Side-chain replacements in a nanobody against a putative pterin-4-alpha-carbinolamine dehydratase

A glutamate on a helix of the target, a putative pterin-4-alpha-carbinolamine dehydratase from Planctomycetota, stands out at this site: the starting nanobody meets it with backbone hydrogen bonds, a salt bridge and an aromatic ring.

Target sequence: MTTTAEQLTKKKCAPCEGGVPPLSSKEAQELASNVEGWAISADGKVIRREWTAKNFVAAMAFLNNVAELAEEEGHHPDLHLVGYRNLAIELTTHAIGGLSENDFILAAKINRVPVATKG

Starting nanobody: EVQLVESGGGLVQPGGSLRLSCAASGFTLSSYGMSWVRQAPGKGLEWIGRIFKSGFTLYNPSLKSLVTISRDNSKNTLYLQMNSLRAEDTATYYCARGGYYETGSGDIWGQGTTVTVSS

Computed backbone of the complex, before any changes:
């Protein structure tokens, strides 16, 4: 049973109730293997992807497009912009203290957003 | 109240071109991501593409060379330019506020405009 990046992008994030367990390590690893560039944290609770944008304007444009998607999905990542063009995005589901399908849905959608990178 | 009204549909010959319009009222079109979606007779919904608040566009890869999404913020109107039309492009075309590859996720939809490609 493998959920592809294309299948994830066709889903919408759903409210995640507290008290429901996070995805298992196996489930999270399977989803992460289909969503290019995202790594699971050592404690298994966060996924993260990094980019080096072409410049500050490119970094800001990308983050604003990500923010637009996050608002529509009702699921919000941590956004990091340091050194004017070094980007990181982290996803987790606070209500359950770990990873949910929503984290991977948004990650897959973020991967489709254009970003101008340093060559 | 918010409303989307599509127009510009009709009968067109194979190989022809057509521009659809989507007039927005009750909200500022440029403050939201906007999508075009179509439904051929007897078929499911097919996502065509999206324009982000920034003006960046993303398209269904299978349609990318055939369509262009644009907007005129002074007229609060979204456009879909279609070229080299074929019989298989016969469908009802909808604009929606929001949405991204998923074909039912927009929060405001128009009633659609029908395009028939026939000689």
């Amino acid at each position: 049973m493998t959920t592809t990046a294309e299948q994830l992008t066709k889903k919408k994030c759903a409210p995640c109730e507290g008290g429901v367990p996070p995805l298992s390590s196996k489930e999270a690893q399977e989803l992460a293997s289909n969503v290019e560039g995202w790594a699971i944290s050592a404690d298994g609770k966060v996924i993260r992807r990094e980019w080096t944008a072409k410049n500050f304007v490119a970094a800001m444009a990308f983050l604003n497009n990500v923010a637009e998607l996050a608002e529509e999905e009702g699921h919000h990542p941590d956004l990091h912009l340091v050194g004017y063009r070094n980007l990181a995005i982290e996803l987790t589901t606070h209500a359950i203290g770990g990873l949910s399908e929503n984290d991977f849905i948004l990650a897959a959608k973020i991967n489709r957003v254009p970003v101008a990178t340093k060559g | 109240e918010v409303q989307l009204v599509e127009s510009g549909g009709g009968l067109v010959q194979p190989g022809g071109s057509l521009r659809l319009s989507c007039a927005a009222s009750g909200f500022t079109l440029s403050s939201y991501g906007m999508s075009w979606v179509r439904q051929a007779p007897g078929k499911g919904l097919e996502w065509i593409g999206r324009i982000f608040k920034s003006g960046f566009t993303l398209y269904n890869p299978s349609l990318k060379s055939l369509v262009t999404i644009s907007r005129d913020n002074s007229k609060n109107t979204l456009y879909l330019q279609m070229n080299s039309l074929r019989a298989e492009d016969t469908a009802t075309y909808y604009c929606a506020r929001g949405g991204y590859y998923e074909t039912g996720s927009g929060d405001i939809w128009g009633q659609g405009t029908t395009v028939t490609v026939s000689s």

Numbering is sequential along each chain and follows no antibody scheme. The glutamate is Glu68, and its helical neighbours on the target are Asn65, Leu69, Glu72 and Glu73. The site also takes in Lys109, Arg112, the loop residues Val113 and Pro114, and the stretch from Thr9 to Lys12. All structures and outcomes here are computed, and none has been confirmed by experiment.

Round 1 changes the nanobody's glycine 33 to aspartate in CDR1, and predicted binding is much weaker. The glycine backbone hydrogen-bonds to target Glu68, whereas the variant cannot be placed reliably. A carboxylate here probably crowds that close approach and repels the glutamate.

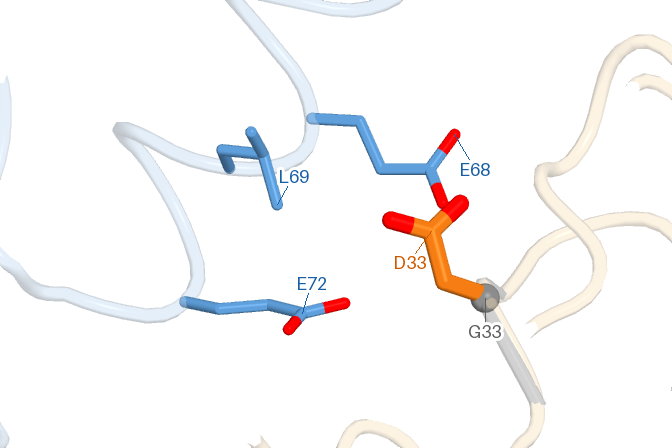
Glycine 33 to aspartate, laid onto the earlier pose, with the old residue gray, the new one orange, and target Glu68, Leu69 and Glu72 blue. These views use one predicted model apiece and draw its polar contacts as dashes; a bond that most other predictions lack is treated as absent in the text.

Round 2 pairs glycine 98 to glutamate with tyrosine 101 to histidine, both in CDR3. Computed binding goes down sharply. Gly98 grazes target Glu72, while Tyr101 lies against target Thr9 and Arg112 and hydrogen-bonds to the arginine. The variant's pose is uncertain, and either the added acid near Glu72 or the smaller ring could be responsible.

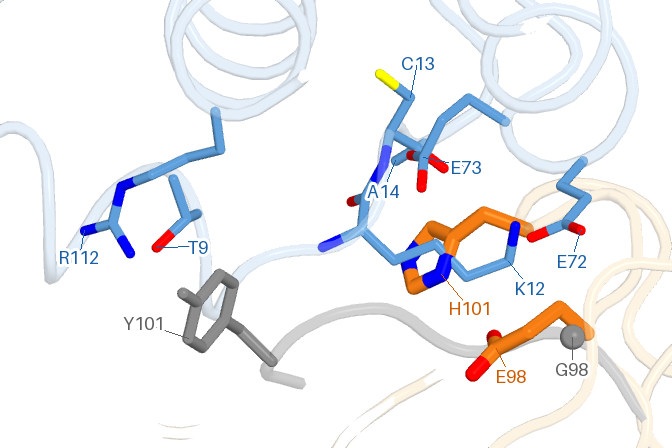
Glycine 98 to glutamate and tyrosine 101 to histidine, laid onto the earlier pose near target Thr9, Glu72 and Arg112.

In round 3, phenylalanine 52 to tryptophan in CDR2 is computed to be unfavorable. The phenyl ring rests across target Asn65, Glu68 and Leu69. No dependable pose emerges with tryptophan, whose larger ring may fit this helix surface poorly.

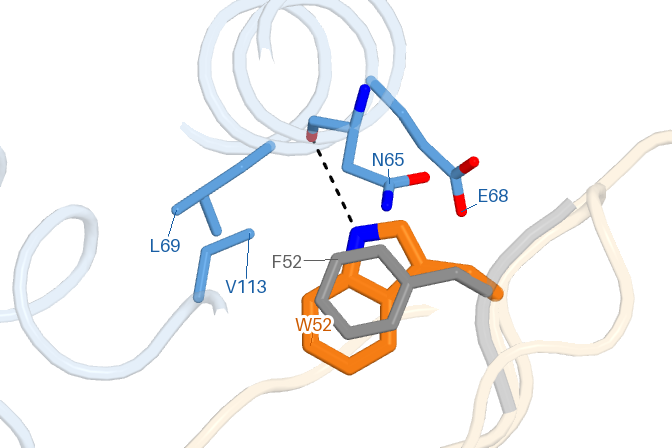
Phenylalanine 52 to tryptophan, with target Asn65, Glu68 and Leu69.

Round 4 takes tyrosine 101 to glutamate and glutamate 102 to tryptophan, and predicted affinity is lower. The binder's Glu102 leans on target Lys10 and forms a salt bridge with Lys109, though it also sits near the like-charged Glu73. The replacements remove both that bridging acid and the ring against target Thr9 and Arg112. Either loss could matter, and the new arrangement is uncertain.

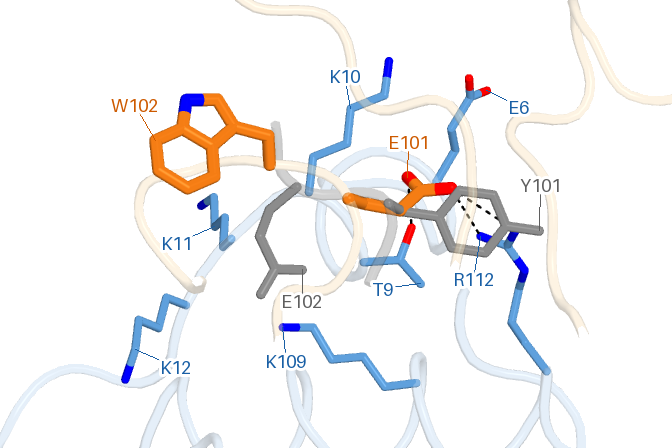
Tyrosine 101 to glutamate and glutamate 102 to tryptophan, with target Thr9, Lys10, Lys109 and Arg112.

Round 5 changes phenylalanine 56 to leucine in CDR2. Predicted binding is much stronger, and this variant succeeds the starting design as the current lead. Both side chains sit against target Pro114, so the contacts do not explain the gain. The smaller, more flexible leucine may settle more easily beside the proline.

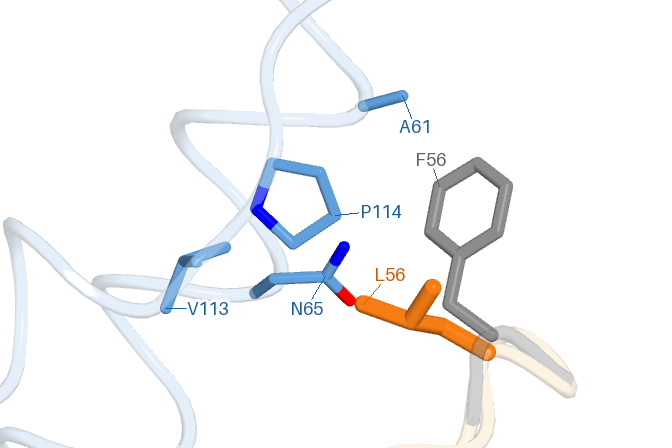
Phenylalanine 56 to leucine, with target Asn65, Val113 and Pro114.

Round 6 combines leucine 56 to phenylalanine with tyrosine 100 to phenylalanine in CDR3, and computed binding goes far down. Position 56 still touches target Pro114. The ring at 100 keeps target Leu69 and Lys109, loses its hydrogen bond to the Lys109 backbone and gains Arg112. Undoing round 5 plausibly accounts for the drop, though this pair alone cannot separate the two effects.

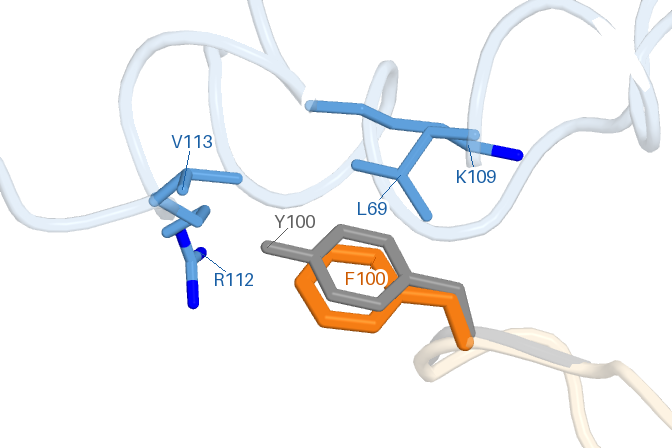
Tyrosine 100 to phenylalanine, with target Leu69, Lys109 and Arg112.

With leucine 58 to isoleucine in CDR2, round 7 gives a much lower predicted affinity. Either isomer contacts target Pro114, leaving no visible cause. Isoleucine branches closer to the backbone, which might be awkward at this position.

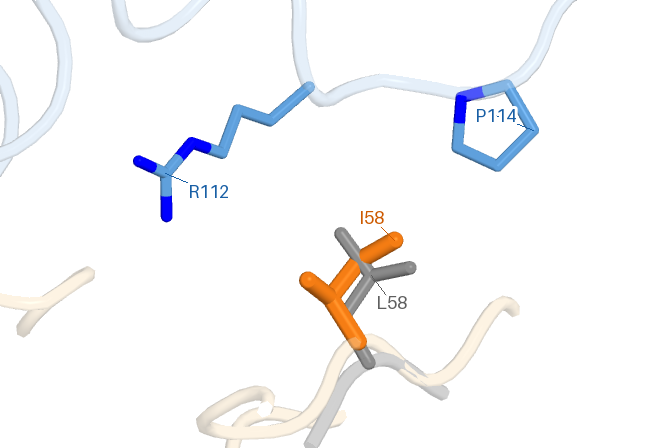
Leucine 58 to isoleucine, with target Arg112 and Pro114.

Round 8 makes two replacements, arginine 50 to tyrosine in CDR2 and glutamate 102 to serine, and the pair is computed to be highly unfavorable. Arg50 forms salt bridges with target Glu68 and Glu72, while the neutral tyrosine touches and hydrogen-bonds to Glu68 only. Ser102 finds no lasting partner, so the bridge to target Lys109 goes too. Elsewhere, the binder's Tyr100 gains a backbone hydrogen bond to Glu72, and its Phe52 leaves Leu69. Lost charge pairing at one or both positions is the likely cost.

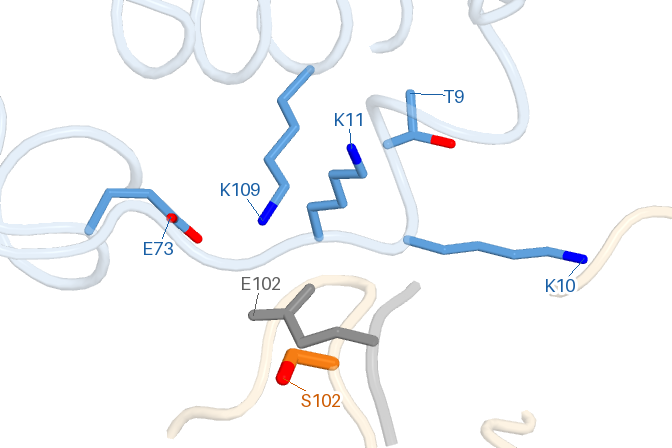
Glutamate 102 to serine, with target Lys10, Glu73 and Lys109.

Round 9 changes arginine 50 to asparagine and, in CDR3, serine 105 to aspartate. Predicted binding is far weaker. The short, neutral Asn50 holds neither target glutamate, and position 105 trades its contact with target Lys12 for a glancing one with Glu72, a fellow acid. The nanobody shifts: its Phe52 and Tyr100 both leave target Leu69, and Tyr100 gives up its hydrogen bond to Lys109 for contacts with Glu68 and Glu72. Both replacements plausibly worsen the charge match with the helix.

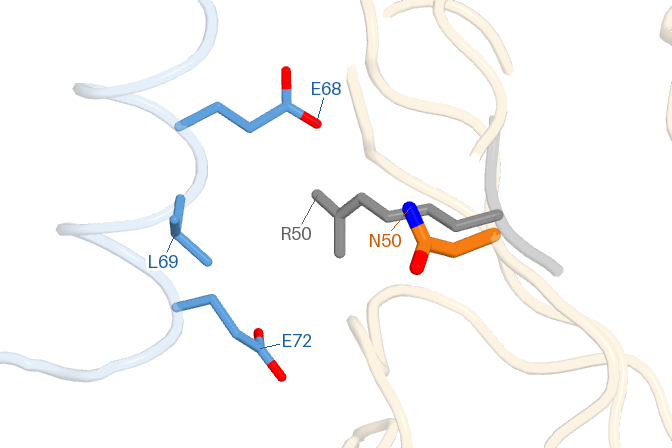
Arginine 50 to asparagine, with target Glu68, Leu69 and Glu72.

In round 10, phenylalanine 52 to histidine sends computed binding steeply down. The variant has no trustworthy pose. Histidine is smaller and more polar than phenylalanine, and probably covers target Leu69 and the adjoining Asn65 and Glu68 less well.

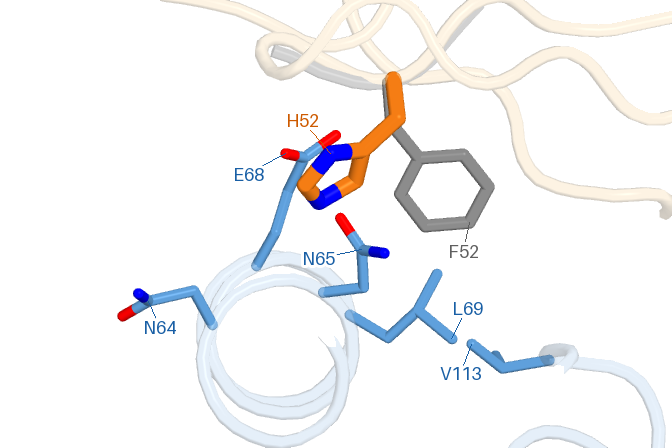
Phenylalanine 52 to histidine, laid onto the earlier pose near target Asn65, Glu68 and Leu69.

Round 11 joins glycine 33 to serine with serine 105 to arginine, and predicted affinity is much lower. Position 33 loses its backbone hydrogen bond to target Glu68 and now only brushes it, while Arg105 leaves target Lys12 without finding another steady partner. The binder's Leu56 picks up Asn65, its Leu58 moves from Pro114 to Arg112, and its Tyr100 loses Leu69 and the hydrogen bond to Lys109. Crowding at 33 or a long cation beside Lys12 could each cause this.

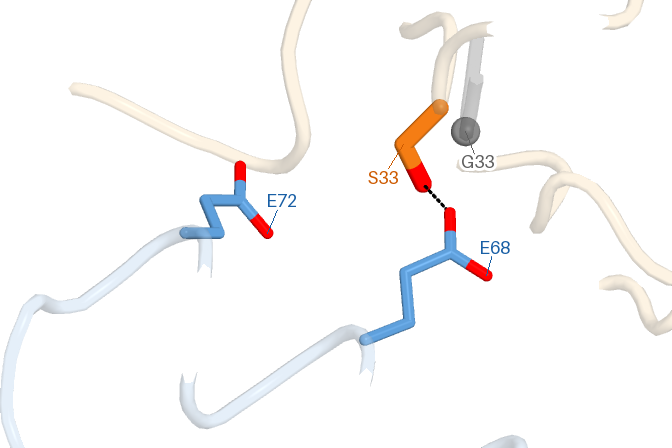
Glycine 33 to serine, with target Glu68 and Glu72.

Round 12 changes leucine 58 to aspartate. Predicted binding is about the same, and the current lead keeps its leucine. Asp58 gives up target Pro114 and only skims Arg112. Meanwhile the binder's Tyr100 moves its hydrogen bond from the backbone of target Lys109 to that of Arg112 and reaches Val113. These changes may offset one another, which suggests that a hydrophobic contact at 58 is dispensable.

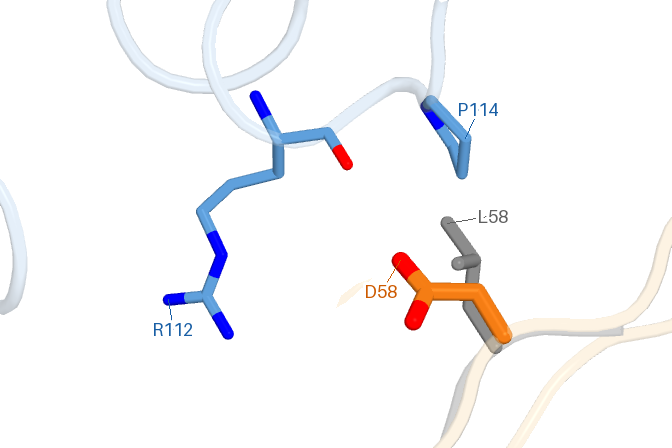
Leucine 58 to aspartate, with target Arg112 and Pro114.

Serine 105 to tyrosine, in round 13, is computed to be strongly unfavorable. Serine sits against target Lys12, which the tyrosine hardly reaches. The binder's Tyr101 gains Lys10, but its Leu58 loses Pro114, and its Glu102 parts from both Glu73 and its salt-bridge partner Lys109. The bulky ring appears to displace the neighbouring part of CDR3.

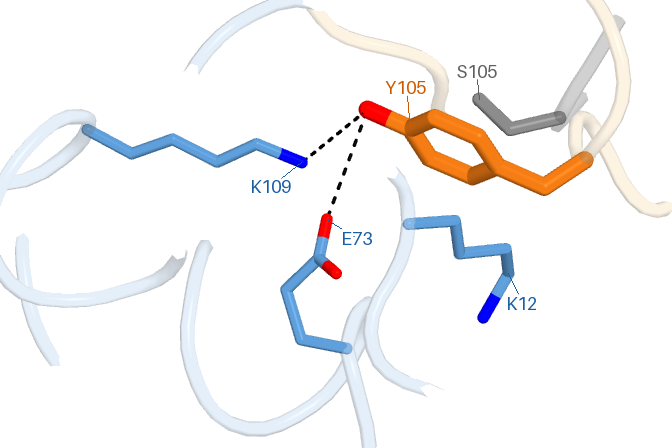
Serine 105 to tyrosine, with target Lys12, Glu73 and Lys109.

Round 14 makes the single replacement tyrosine 100 to phenylalanine. Computed binding goes up, and the current lead now carries Leu56 and Phe100. The hydrogen bond to the target's Lys109 backbone disappears with the hydroxyl, but the ring keeps Leu69 and Lys109 and adds Arg112 and Val113. Leucine, valine and the carbon stems of lysine and arginine offer a largely nonpolar surface, which may suit a plain ring better. This result also points to Phe56 as the cause of the loss in round 6.

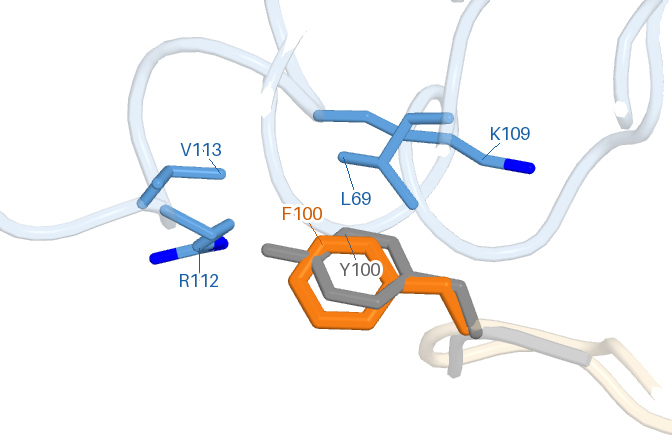
Tyrosine 100 to phenylalanine, with target Leu69, Lys109, Arg112 and Val113.

Round 15 applies serine 105 to tyrosine to this lead, and predicted binding is much weaker. Here the tyrosine lies against target Lys11 and Lys12 and hydrogen-bonds to the Lys11 backbone. Yet the binder's Glu102 again moves away from Glu73 and loses its bridge to Lys109. That loss is common to both tyrosine variants and may outweigh the added contacts.

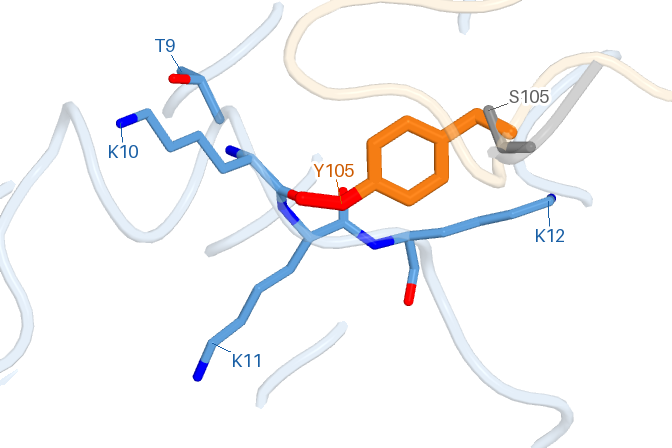
Serine 105 to tyrosine, with target Lys10, Lys11 and Lys12.

Round 16 takes phenylalanine 52 to threonine and glycine 98 to asparagine. Predicted affinity is far lower, and the variant cannot be positioned with confidence. Threonine is probably too short to span target Asn65, Glu68 and Leu69, and a side chain at 98 may distort CDR3 near target Glu72. Their separate shares are unknown.

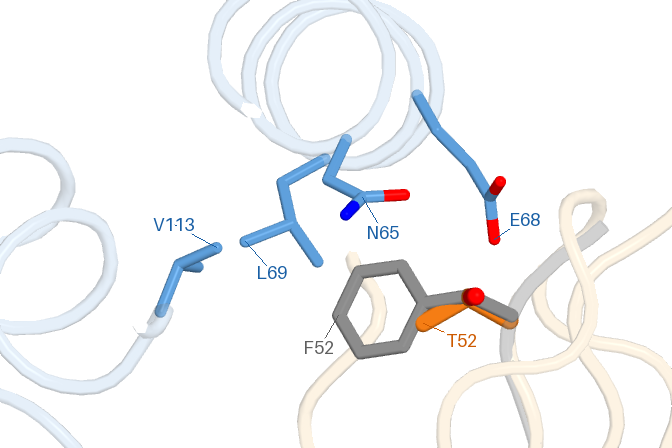
Phenylalanine 52 to threonine, laid onto the earlier pose near target Asn65, Glu68 and Leu69.

Round 17 pairs tyrosine 101 to phenylalanine with glutamate 102 to aspartate. Predicted affinity is higher, and both replacements enter the current lead. Phe101 meets target Thr9 and Arg112 just as the tyrosine does, and in the preceding lead that tyrosine already lacks its hydrogen bond to Arg112. Asp102 keeps target Lys10, the bridge to Lys109 and the proximity to Glu73. The new contact is a hydrogen bond from the binder's Ser105 to Glu73. A small adjustment of the loop may explain the gain, but neither replacement can be credited alone.

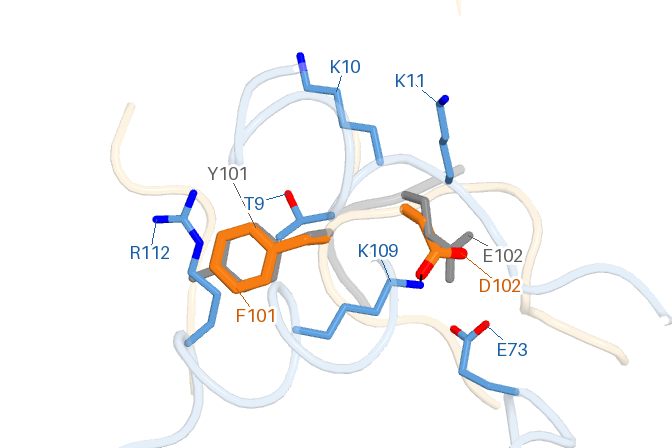
Tyrosine 101 to phenylalanine and glutamate 102 to aspartate, with target Thr9, Lys10, Glu73, Lys109 and Arg112.

The best design of the series carries Leu56, Phe100, Phe101 and Asp102. Its predicted binding is much stronger than that of the starting nanobody, and its interface is modelled with confidence.

Final nanobody: EVQLVESGGGLVQPGGSLRLSCAASGFTLSSYGMSWVRQAPGKGLEWIGRIFKSGLTLYNPSLKSLVTISRDNSKNTLYLQMNSLRAEDTATYYCARGGFFDTGSGDIWGQGTTVTVSS

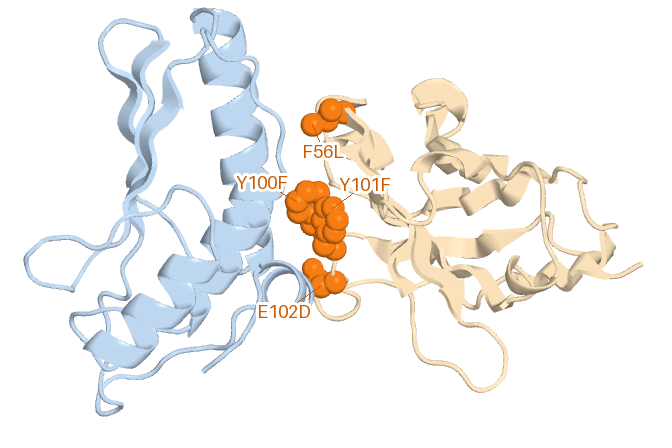
The final complex, with the target pale blue, the nanobody pale orange and the side chains that differ from the start as orange spheres.

Against the target's acidic helix, the predictions favor a binder with Arg50 bridging Glu68 and Glu72, supported by backbone hydrogen bonds from its Gly33, Lys53 and Gly99 and a hydrogen bond from its Ser54 to Asn65. For the nonpolar surfaces, they favor phenylalanine at binder positions 52 and 100 around target Leu69, and leucine over phenylalanine at 56 beside Pro114. In the rest of CDR3, the preferred combination is phenylalanine at 101, aspartate at 102 paired with target Lys109, and a small serine at 105.

The predictions disfavor aspartate at binder position 33, tryptophan or histidine at 52, tyrosine at 105, and isoleucine at 58, although aspartate is tolerated there. Replacing Arg50 or Gly98, or removing the acid at 102, also looks costly, but that evidence comes only from paired replacements. Overall, computed binding on this target improves with modest trimming of side chains that keeps the salt bridges and the hydrophobic contacts in place.